# Variants of a minibinder against a HigA family antidote protein

The target was an addiction module antidote protein of the HigA family, from Pseudomonadota.

Target sequence: MTMYNPPHPGEALRLDVLPALGISLDALAAHLGYSARRLRQVVNCHAPIRAALAHRLELAGLGTARQYLAEQQAWSLWQARQRPHLPIAPLYQSSFTRPAR

Starting binder sequence: MEFTPEEKAERRRLAREAWRRTEKIVARIEALARRVGEVDNREAREEAVRLRREAFAAFREYQELLAGV

Here is the predicted structure of the unmutated complex.
Amino acid sequence: MTMYNPPHPGEALRLDVLPALGISLDALAAHLGYSARRLRQVVNCHAPIRAALAHRLELAGLGTARQYLAEQQAWSLWQARQRPHLPIAPLYQSSFTRPAR
Amino acid sequence: MEFTPEEKAERRRLAREAWRRTEKIVARIEALARRVGEVDNREAREEAVRLRREAFAAFREYQELLAGV
Repeated sequence: MTMYNPPHPGEALRLDVLPALGISLDALAAHLGYSARRLRQVVNCHAPIRAALAHRLELAGLGTARQYLAEQQAWSLWQARQRPHLPIAPLYQSSFTRPAR
Repeated sequence: MEFTPEEKAERRRLAREAWRRTEKIVARIEALARRVGEVDNREAREEAVRLRREAFAAFREYQELLAGV
């Protein structure tokens, strides 16, 4: 099963986490010690959940950091795929296997 | 809240089970994430939302069982 138009992880905060807690976005931000402005951008799906926020959410018991980061990865890759760009040809030919580790 | 030694042991056992469920669900989420954009499949998006909610519930149970242990 492959994923089309994956959900932004901030959607989980807006639709599931905040309603279940019954608190405001500002109250959640205060509890996490995180900027309310930045958290609002995440909840509105305009900014990514990065490791720092994912970790704070996990410490608060609001999901694992792995879960948030996996969802963010899926969304970010889908968004990049939707953006137009000039063709990008492969840099490597038969004399190479893969880029460096 | 105070638990007896037997209650603490049972809560630790149940917490291990809840953590295993959490890990399995998160692994399924990660597998879906790796397959992004291969096929237009609206059902995959709905599955991701369902798995997200299941992972929240399992992780919440884990945290609740470990409280006071």

All structures and effects on binding were computed predictions, and none was measured.

## Trial 1: G37L

G37L, in binder helix 1, ranked lower than the starting design, which remained the template. Gly37 had made backbone hydrogen bonds with target Met3 and Arg81. A leucine side chain may have hindered this close approach, but the variant could not be placed reliably.

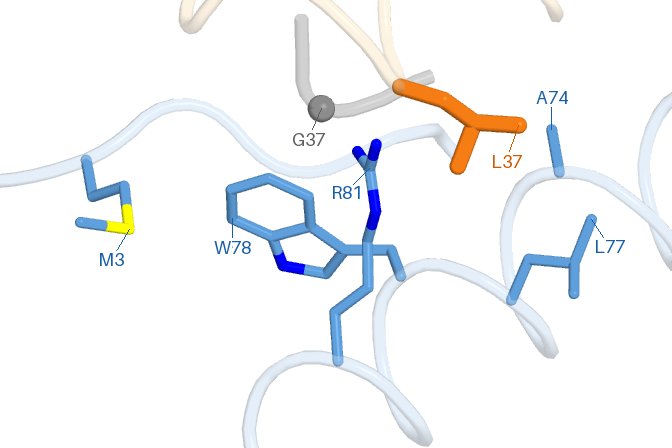
G37L, with the old residue in gray, the new in orange, and target Met3, Leu77, Trp78 and Arg81 in blue. Only one of the repeated predictions is pictured each time, with dashes for its possible hydrogen bonds; only those that persist from model to model count as bonds in the text.

## Trial 2: F56S

F56S, in helix 2, was computed to be unfavorable and was dropped. Phe56 had covered a largely nonpolar target patch including Ala12, Val17, Leu62 and Tyr68. Small, polar serine probably removed packing that this template needed, and no dependable pose emerged.

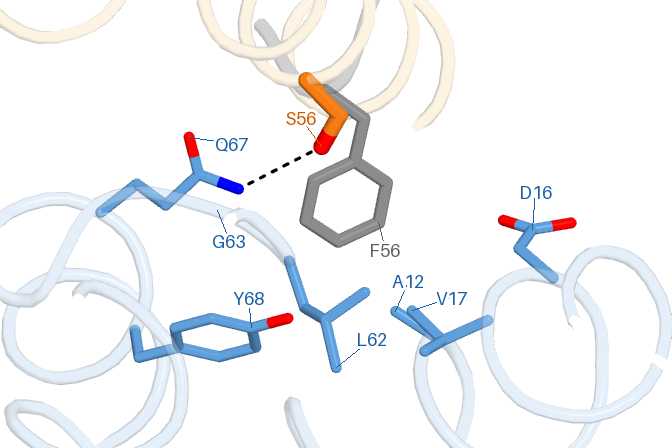
F56S beside target Ala12, Val17, Leu62 and Tyr68.

## Trial 3: I29M

With I29M in helix 1, the modelled interface improved greatly, and the variant became the template. Ile29 had only grazed target Gln67, Ala70 and Glu71, whereas Met29 packed against Gln67 and Glu71, presumably because its unbranched chain reached farther. Binder Arg52 also gained a salt bridge to target Asp16, although backbone hydrogen bonds to target Thr2 and Gln67 were lost.

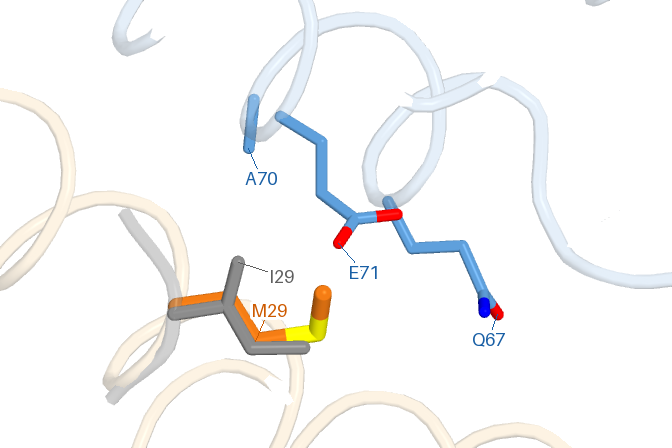
I29M with target Gln67, Ala70 and Glu71.

## Trial 4: A33V, G37W and E38Y

The helix 1 mutations A33V, G37W and E38Y ranked far lower and were discarded. Val33 added backbone hydrogen bonds to target Thr2 and Met3, Trp37 lay against target Met3 and Tyr4, and Tyr38 stayed peripheral. Binder Val36, however, lost target Ala74, Leu77 and Trp78, suggesting that the added bulk displaced it from the target helix.

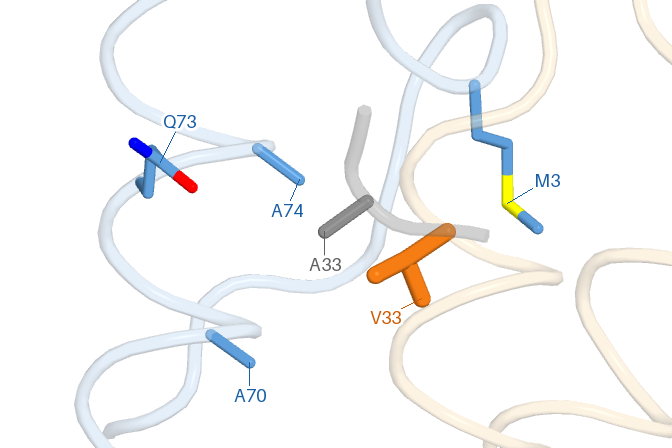
A33V near target Met3, Ala70, Gln73 and Ala74.

## Trial 5: E23H, V36D and F59V

Together, E23H, V36D and F59V were computed to be strongly unfavorable, and the template stood. Glu23 had been marginal, but Val36 had nestled among target Pro6, Ala74, Leu77 and Trp78, and Phe59 had covered target Gly61, Gly63 and Thr64. A charge in a nonpolar site and a missing ring were both plausible costs, though the pose was uncertain and neither was isolated.

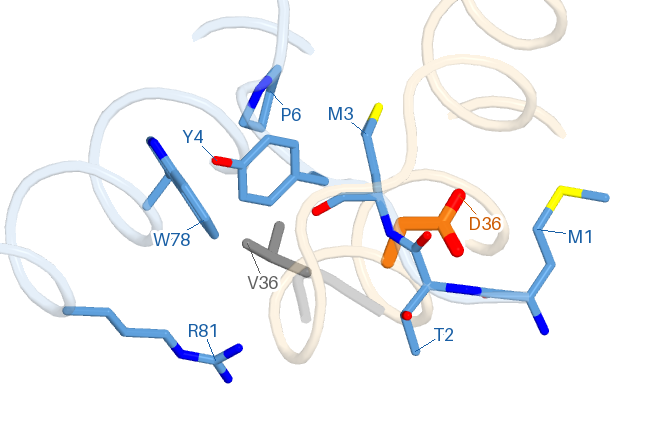
V36D laid onto the earlier design's pose, near target Met3, Pro6, Trp78 and Arg81.

## Trial 6: W19V, A33G and E43D

The variant carrying W19V, A33G and E43D ranked far lower and was set aside. Trp19 had rested on target Thr64 and Ala33 on target Ala74, while Glu43 had hardly reached the target. Smaller residues could have reduced packing, and glycine could have loosened helix 1, but there was no reliable pose to check.

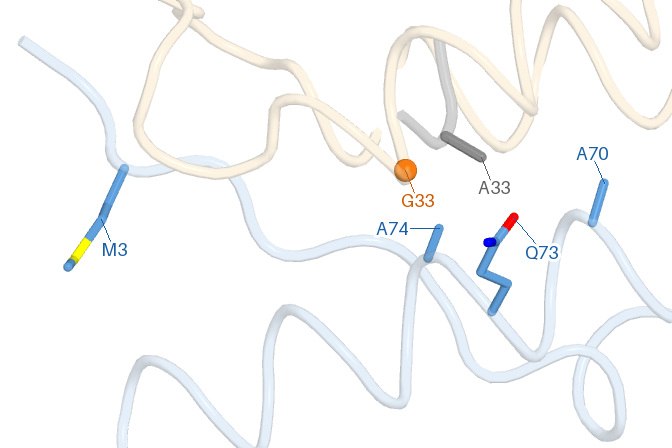
A33G near target Met3, Ala70, Gln73 and Ala74.

## Trial 7: R35K

R35K left the ranking essentially unchanged and was not adopted. In helix 1, Arg35 had shared a backbone hydrogen bond with target Met3, whereas Lys35 made no persistent contact. Lysine preserved the positive charge, and the bond appeared dispensable.

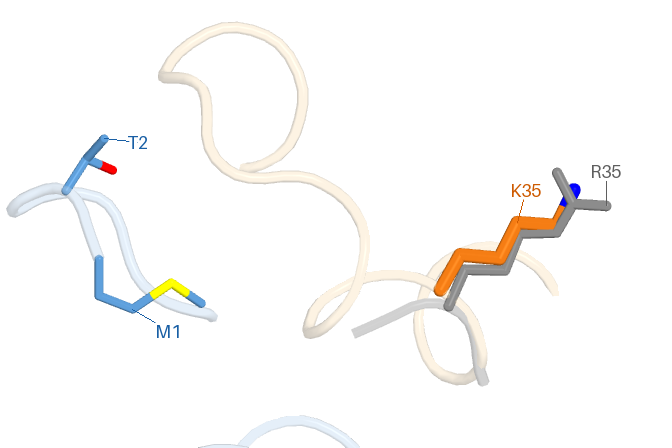
R35K beside target Met1 and Thr2.

## Trial 8: A33V

With A33V alone, the modelled interface deteriorated sharply, so alanine stayed. Val33 retained the contact with target Ala74 and added target Met3 and Ala70, gains that did not explain the result. Its branched side chain may have fitted poorly between closely apposed helices, and valine also favors helices less than alanine does.

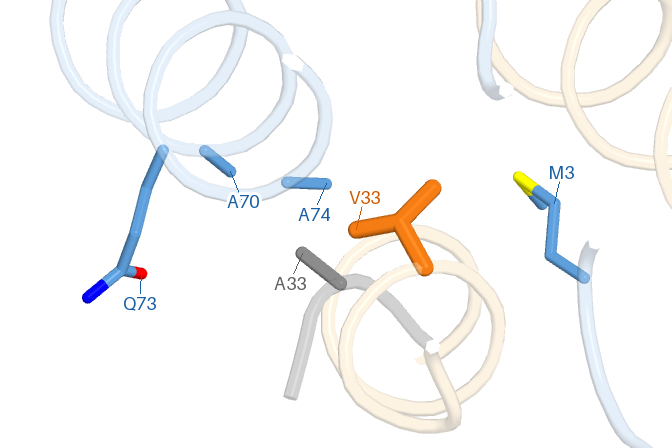
A33V facing target Met3, Ala70, Gln73 and Ala74.

## Trial 9: A48M

A48M, in helix 2, ranked higher and entered the template. Ala48 had touched target Met3, while Met48 reached target Pro7 and Glu71. Packing a flexible, nonpolar chain against the proline ring apparently outweighed losses elsewhere, including the contact of binder Val36 with target Leu77.

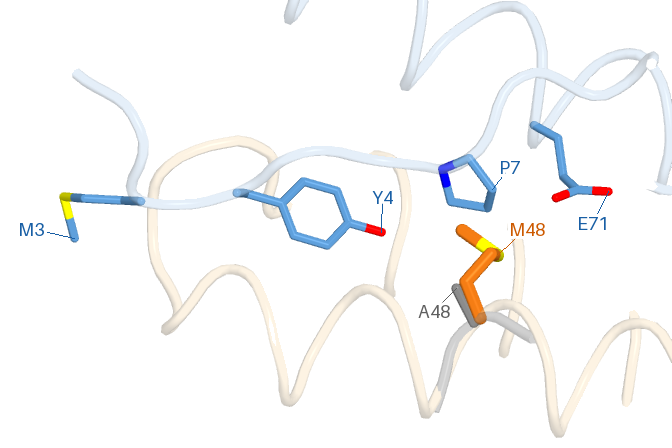
A48M among target Met3, Tyr4, Pro7 and Glu71.

## Trial 10: F56S

On this template, F56S was computed to be about neutral and was not retained. The ring's broad packing gave way to a hydrogen bond from Ser56 to target Gln67, and binder Arg52 regained packing on target Glu71. Binder Met29 and Met48, both absent in trial 2, may have made the interface less dependent on Phe56.

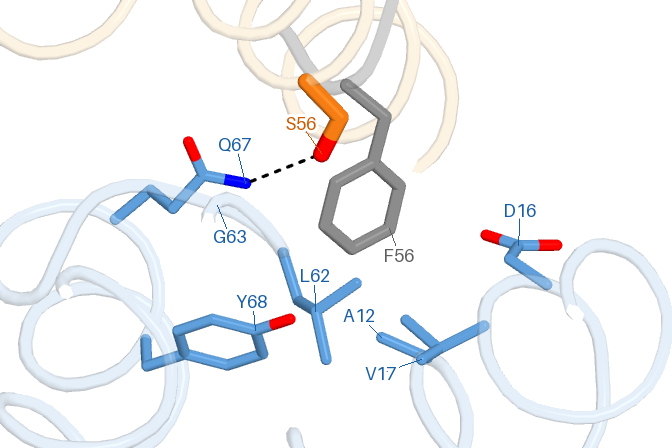
F56S with target Val17, Leu62, Gln67 and Tyr68.

## Trial 11: G37L

G37L ranked lower than the template bearing Met29 and Met48, and was left out. Gly37 had only skimmed the target, whereas Leu37 packed against target Leu77 and Trp78 and made a backbone hydrogen bond to target Arg81. These contacts did not account for the decline.

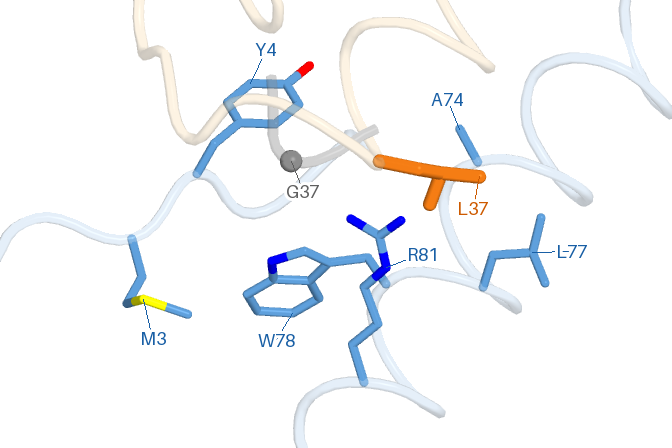
G37L near target Tyr4, Leu77, Trp78 and Arg81.

## Trial 12: M29H and E30Y

The modelled interface deteriorated greatly with M29H and E30Y, and neither was kept. His29 preserved packing on target Gln67 and Glu71 and hydrogen-bonded to the latter. Tyr30 made little contact and gave up the salt bridge from Glu30 to target Arg66, while binder Val26 lost target Gln67. Either the missing charge pair or burial of the more polar histidine could have contributed.

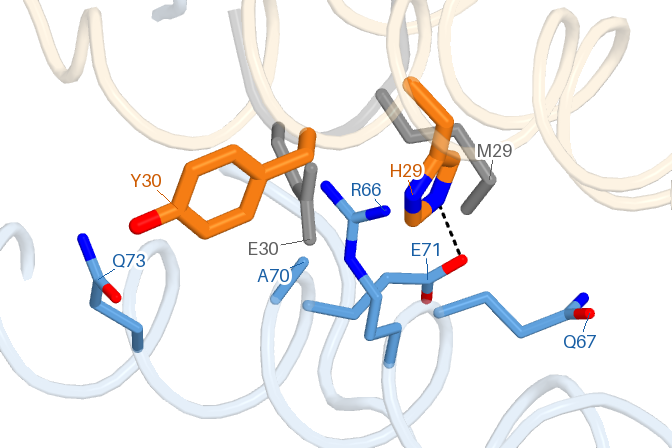
M29H and E30Y with target Arg66, Gln67, Ala70 and Glu71.

## Trial 13: G37L, N41P and F59A

In combination, G37L, N41P and F59A were computed to be favorable, and all were carried forward. Leu37 packed against target Leu77, Trp78 and Arg81, and Pro41 met target Asn5, where Gly37 and Asn41 had made only glancing contacts. Ala59 gave up the ring's hold on the target loop from Gly61 to Thr64. Proline often suits the start of a helix, and in helix 2 it may have helped position Leu37, but its contribution was not isolated.

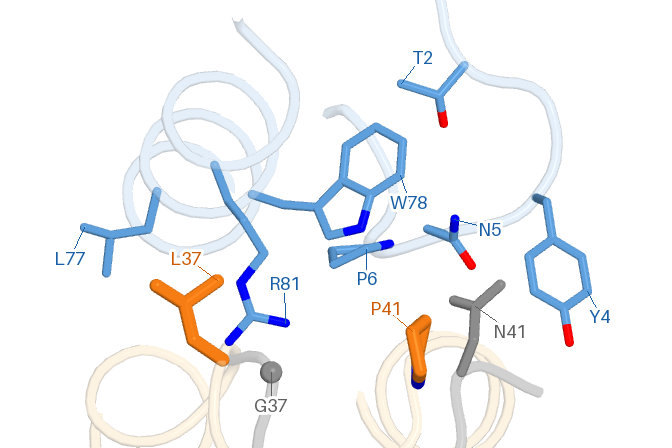
G37L and N41P with target Tyr4, Asn5, Leu77, Trp78 and Arg81.

## Trial 14: V26N

V26N, in helix 1, ranked lower, leaving the template as it was. Val26 had packed against target Arg66 and Gln67. Asn26 kept the former and hydrogen-bonded to target Thr64, but binder Phe56 lost target Ala12 and Asp16. The new bond probably did not repay the cost of shielding an amide from water.

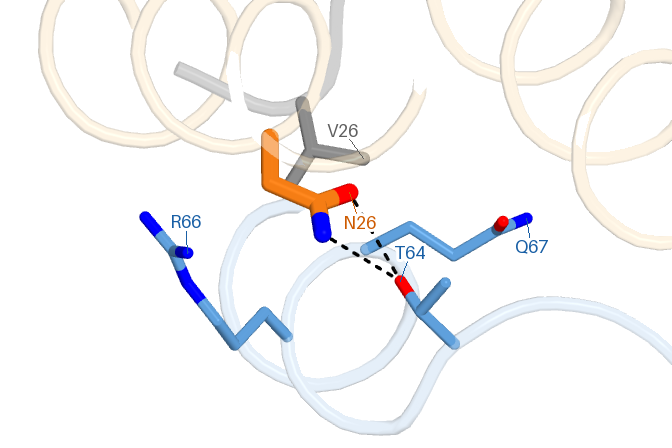
V26N beside target Thr64, Arg66 and Gln67.

## Trial 15: R45Y

R45Y, in helix 2, made the modelled interface deteriorate and was rejected. Tyr45 kept packing on target Asn5 and Pro7 and added Pro6, but a hydrogen bond replaced the salt bridge to target Glu11. Charge pairing seemed to matter more here than aromatic surface.

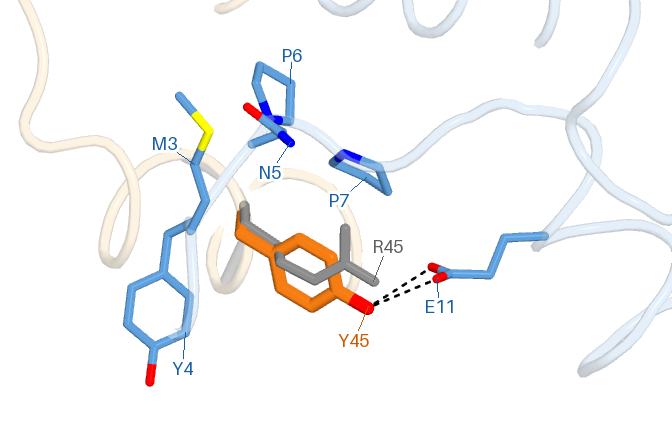
R45Y with target Asn5, Pro6, Pro7 and Glu11.

## Trial 16: A59F and Q63N

Pairing A59F with Q63N in helix 2 gave a higher-ranking variant, which became the template. Unlike alanine, Phe59 lay across target Glu58, Gly61, Gly63 and Thr64, while binder position 63 only brushed Gly61 before and after. Glycines leave backbone exposed for a flat ring, so the restored phenylalanine offered a plausible explanation, although the mutations were not tested separately.

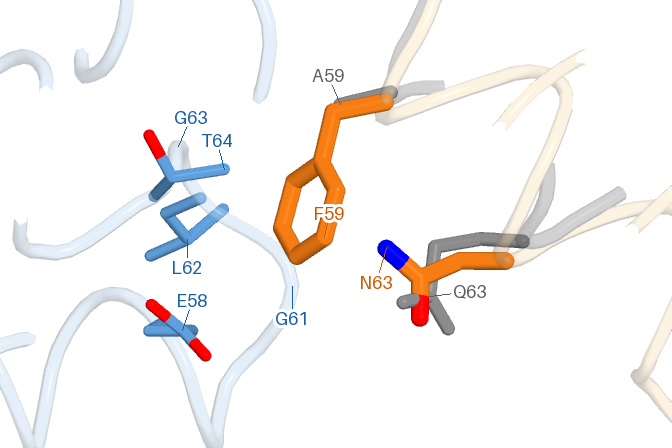
A59F and Q63N near target Glu58, Gly61, Gly63 and Thr64.

## Trial 17: E23R and F59V

E23R with F59V was computed to be highly unfavorable and was not carried forward. The binder adopted a different pose. Formerly peripheral, position 23 now formed a salt bridge with target Glu71, while Val59 left the target's Gly61 loop for Met1 and Met3. The charge reversal, the lost ring or both may have driven this rearrangement.

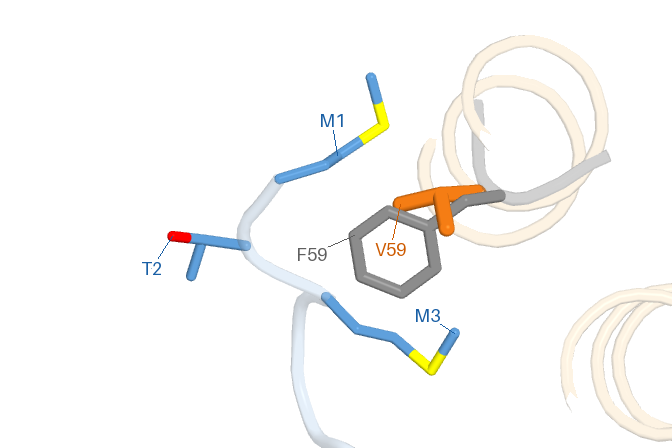
F59V, with the old binder laid onto the new pose, beside target Met1, Thr2 and Met3.

## Trial 18: R42E

R42E ranked about level with the template, which was retained. Early in helix 2, both arginine and glutamate packed against target Tyr4, suggesting that charge mattered little there. Binder Arg45 lost its hydrogen bond to the backbone of target Asn5 without evident cost.

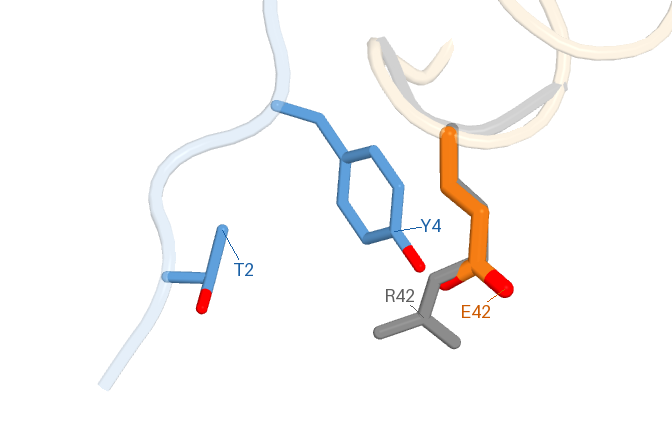
R42E beside target Thr2 and Tyr4.

## The design with I29M, G37L, N41P, A48M and Q63N

The variant from trial 16 was the best overall, ranking far above the start with a confidently predicted interface.

Final binder sequence: MEFTPEEKAERRRLAREAWRRTEKIVARMEALARRVLEVDPREAREEMVRLRREAFAAFREYNELLAGV

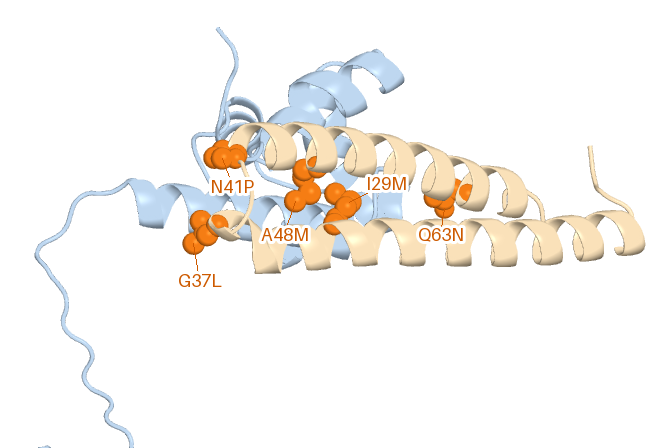
The final complex, with the target pale blue, the binder pale orange and side chains that differ from the start as orange spheres.

In binder helix 1, the predictions favored nonpolar side chains sized to the target helix spanning Arg66 to Arg81: Val26, a long Met29, a small Ala33, and Val36. Leu37 appeared in a higher-ranking design only alongside Pro41. In helix 2, they favored Met48 against target Pro7 and Glu71, with Phe56 and Phe59 over the target's Gly61 to Thr64 loop, although some variants tolerated losing one ring. Complementary charges accompanied this packing: binder Glu30 paired with target Arg66, and binder Arg45, Arg52 and Arg53 engaged the target's acidic Glu11, Asp16 and Glu71.

The predictions disfavored valine at binder position 33, asparagine at 26 and tyrosine at 45. On the weaker evidence of combined mutations, they also argued against aspartate at 36, valine at 59 and removing the charge at 30. Added contacts alone did not reliably signal better predicted binding.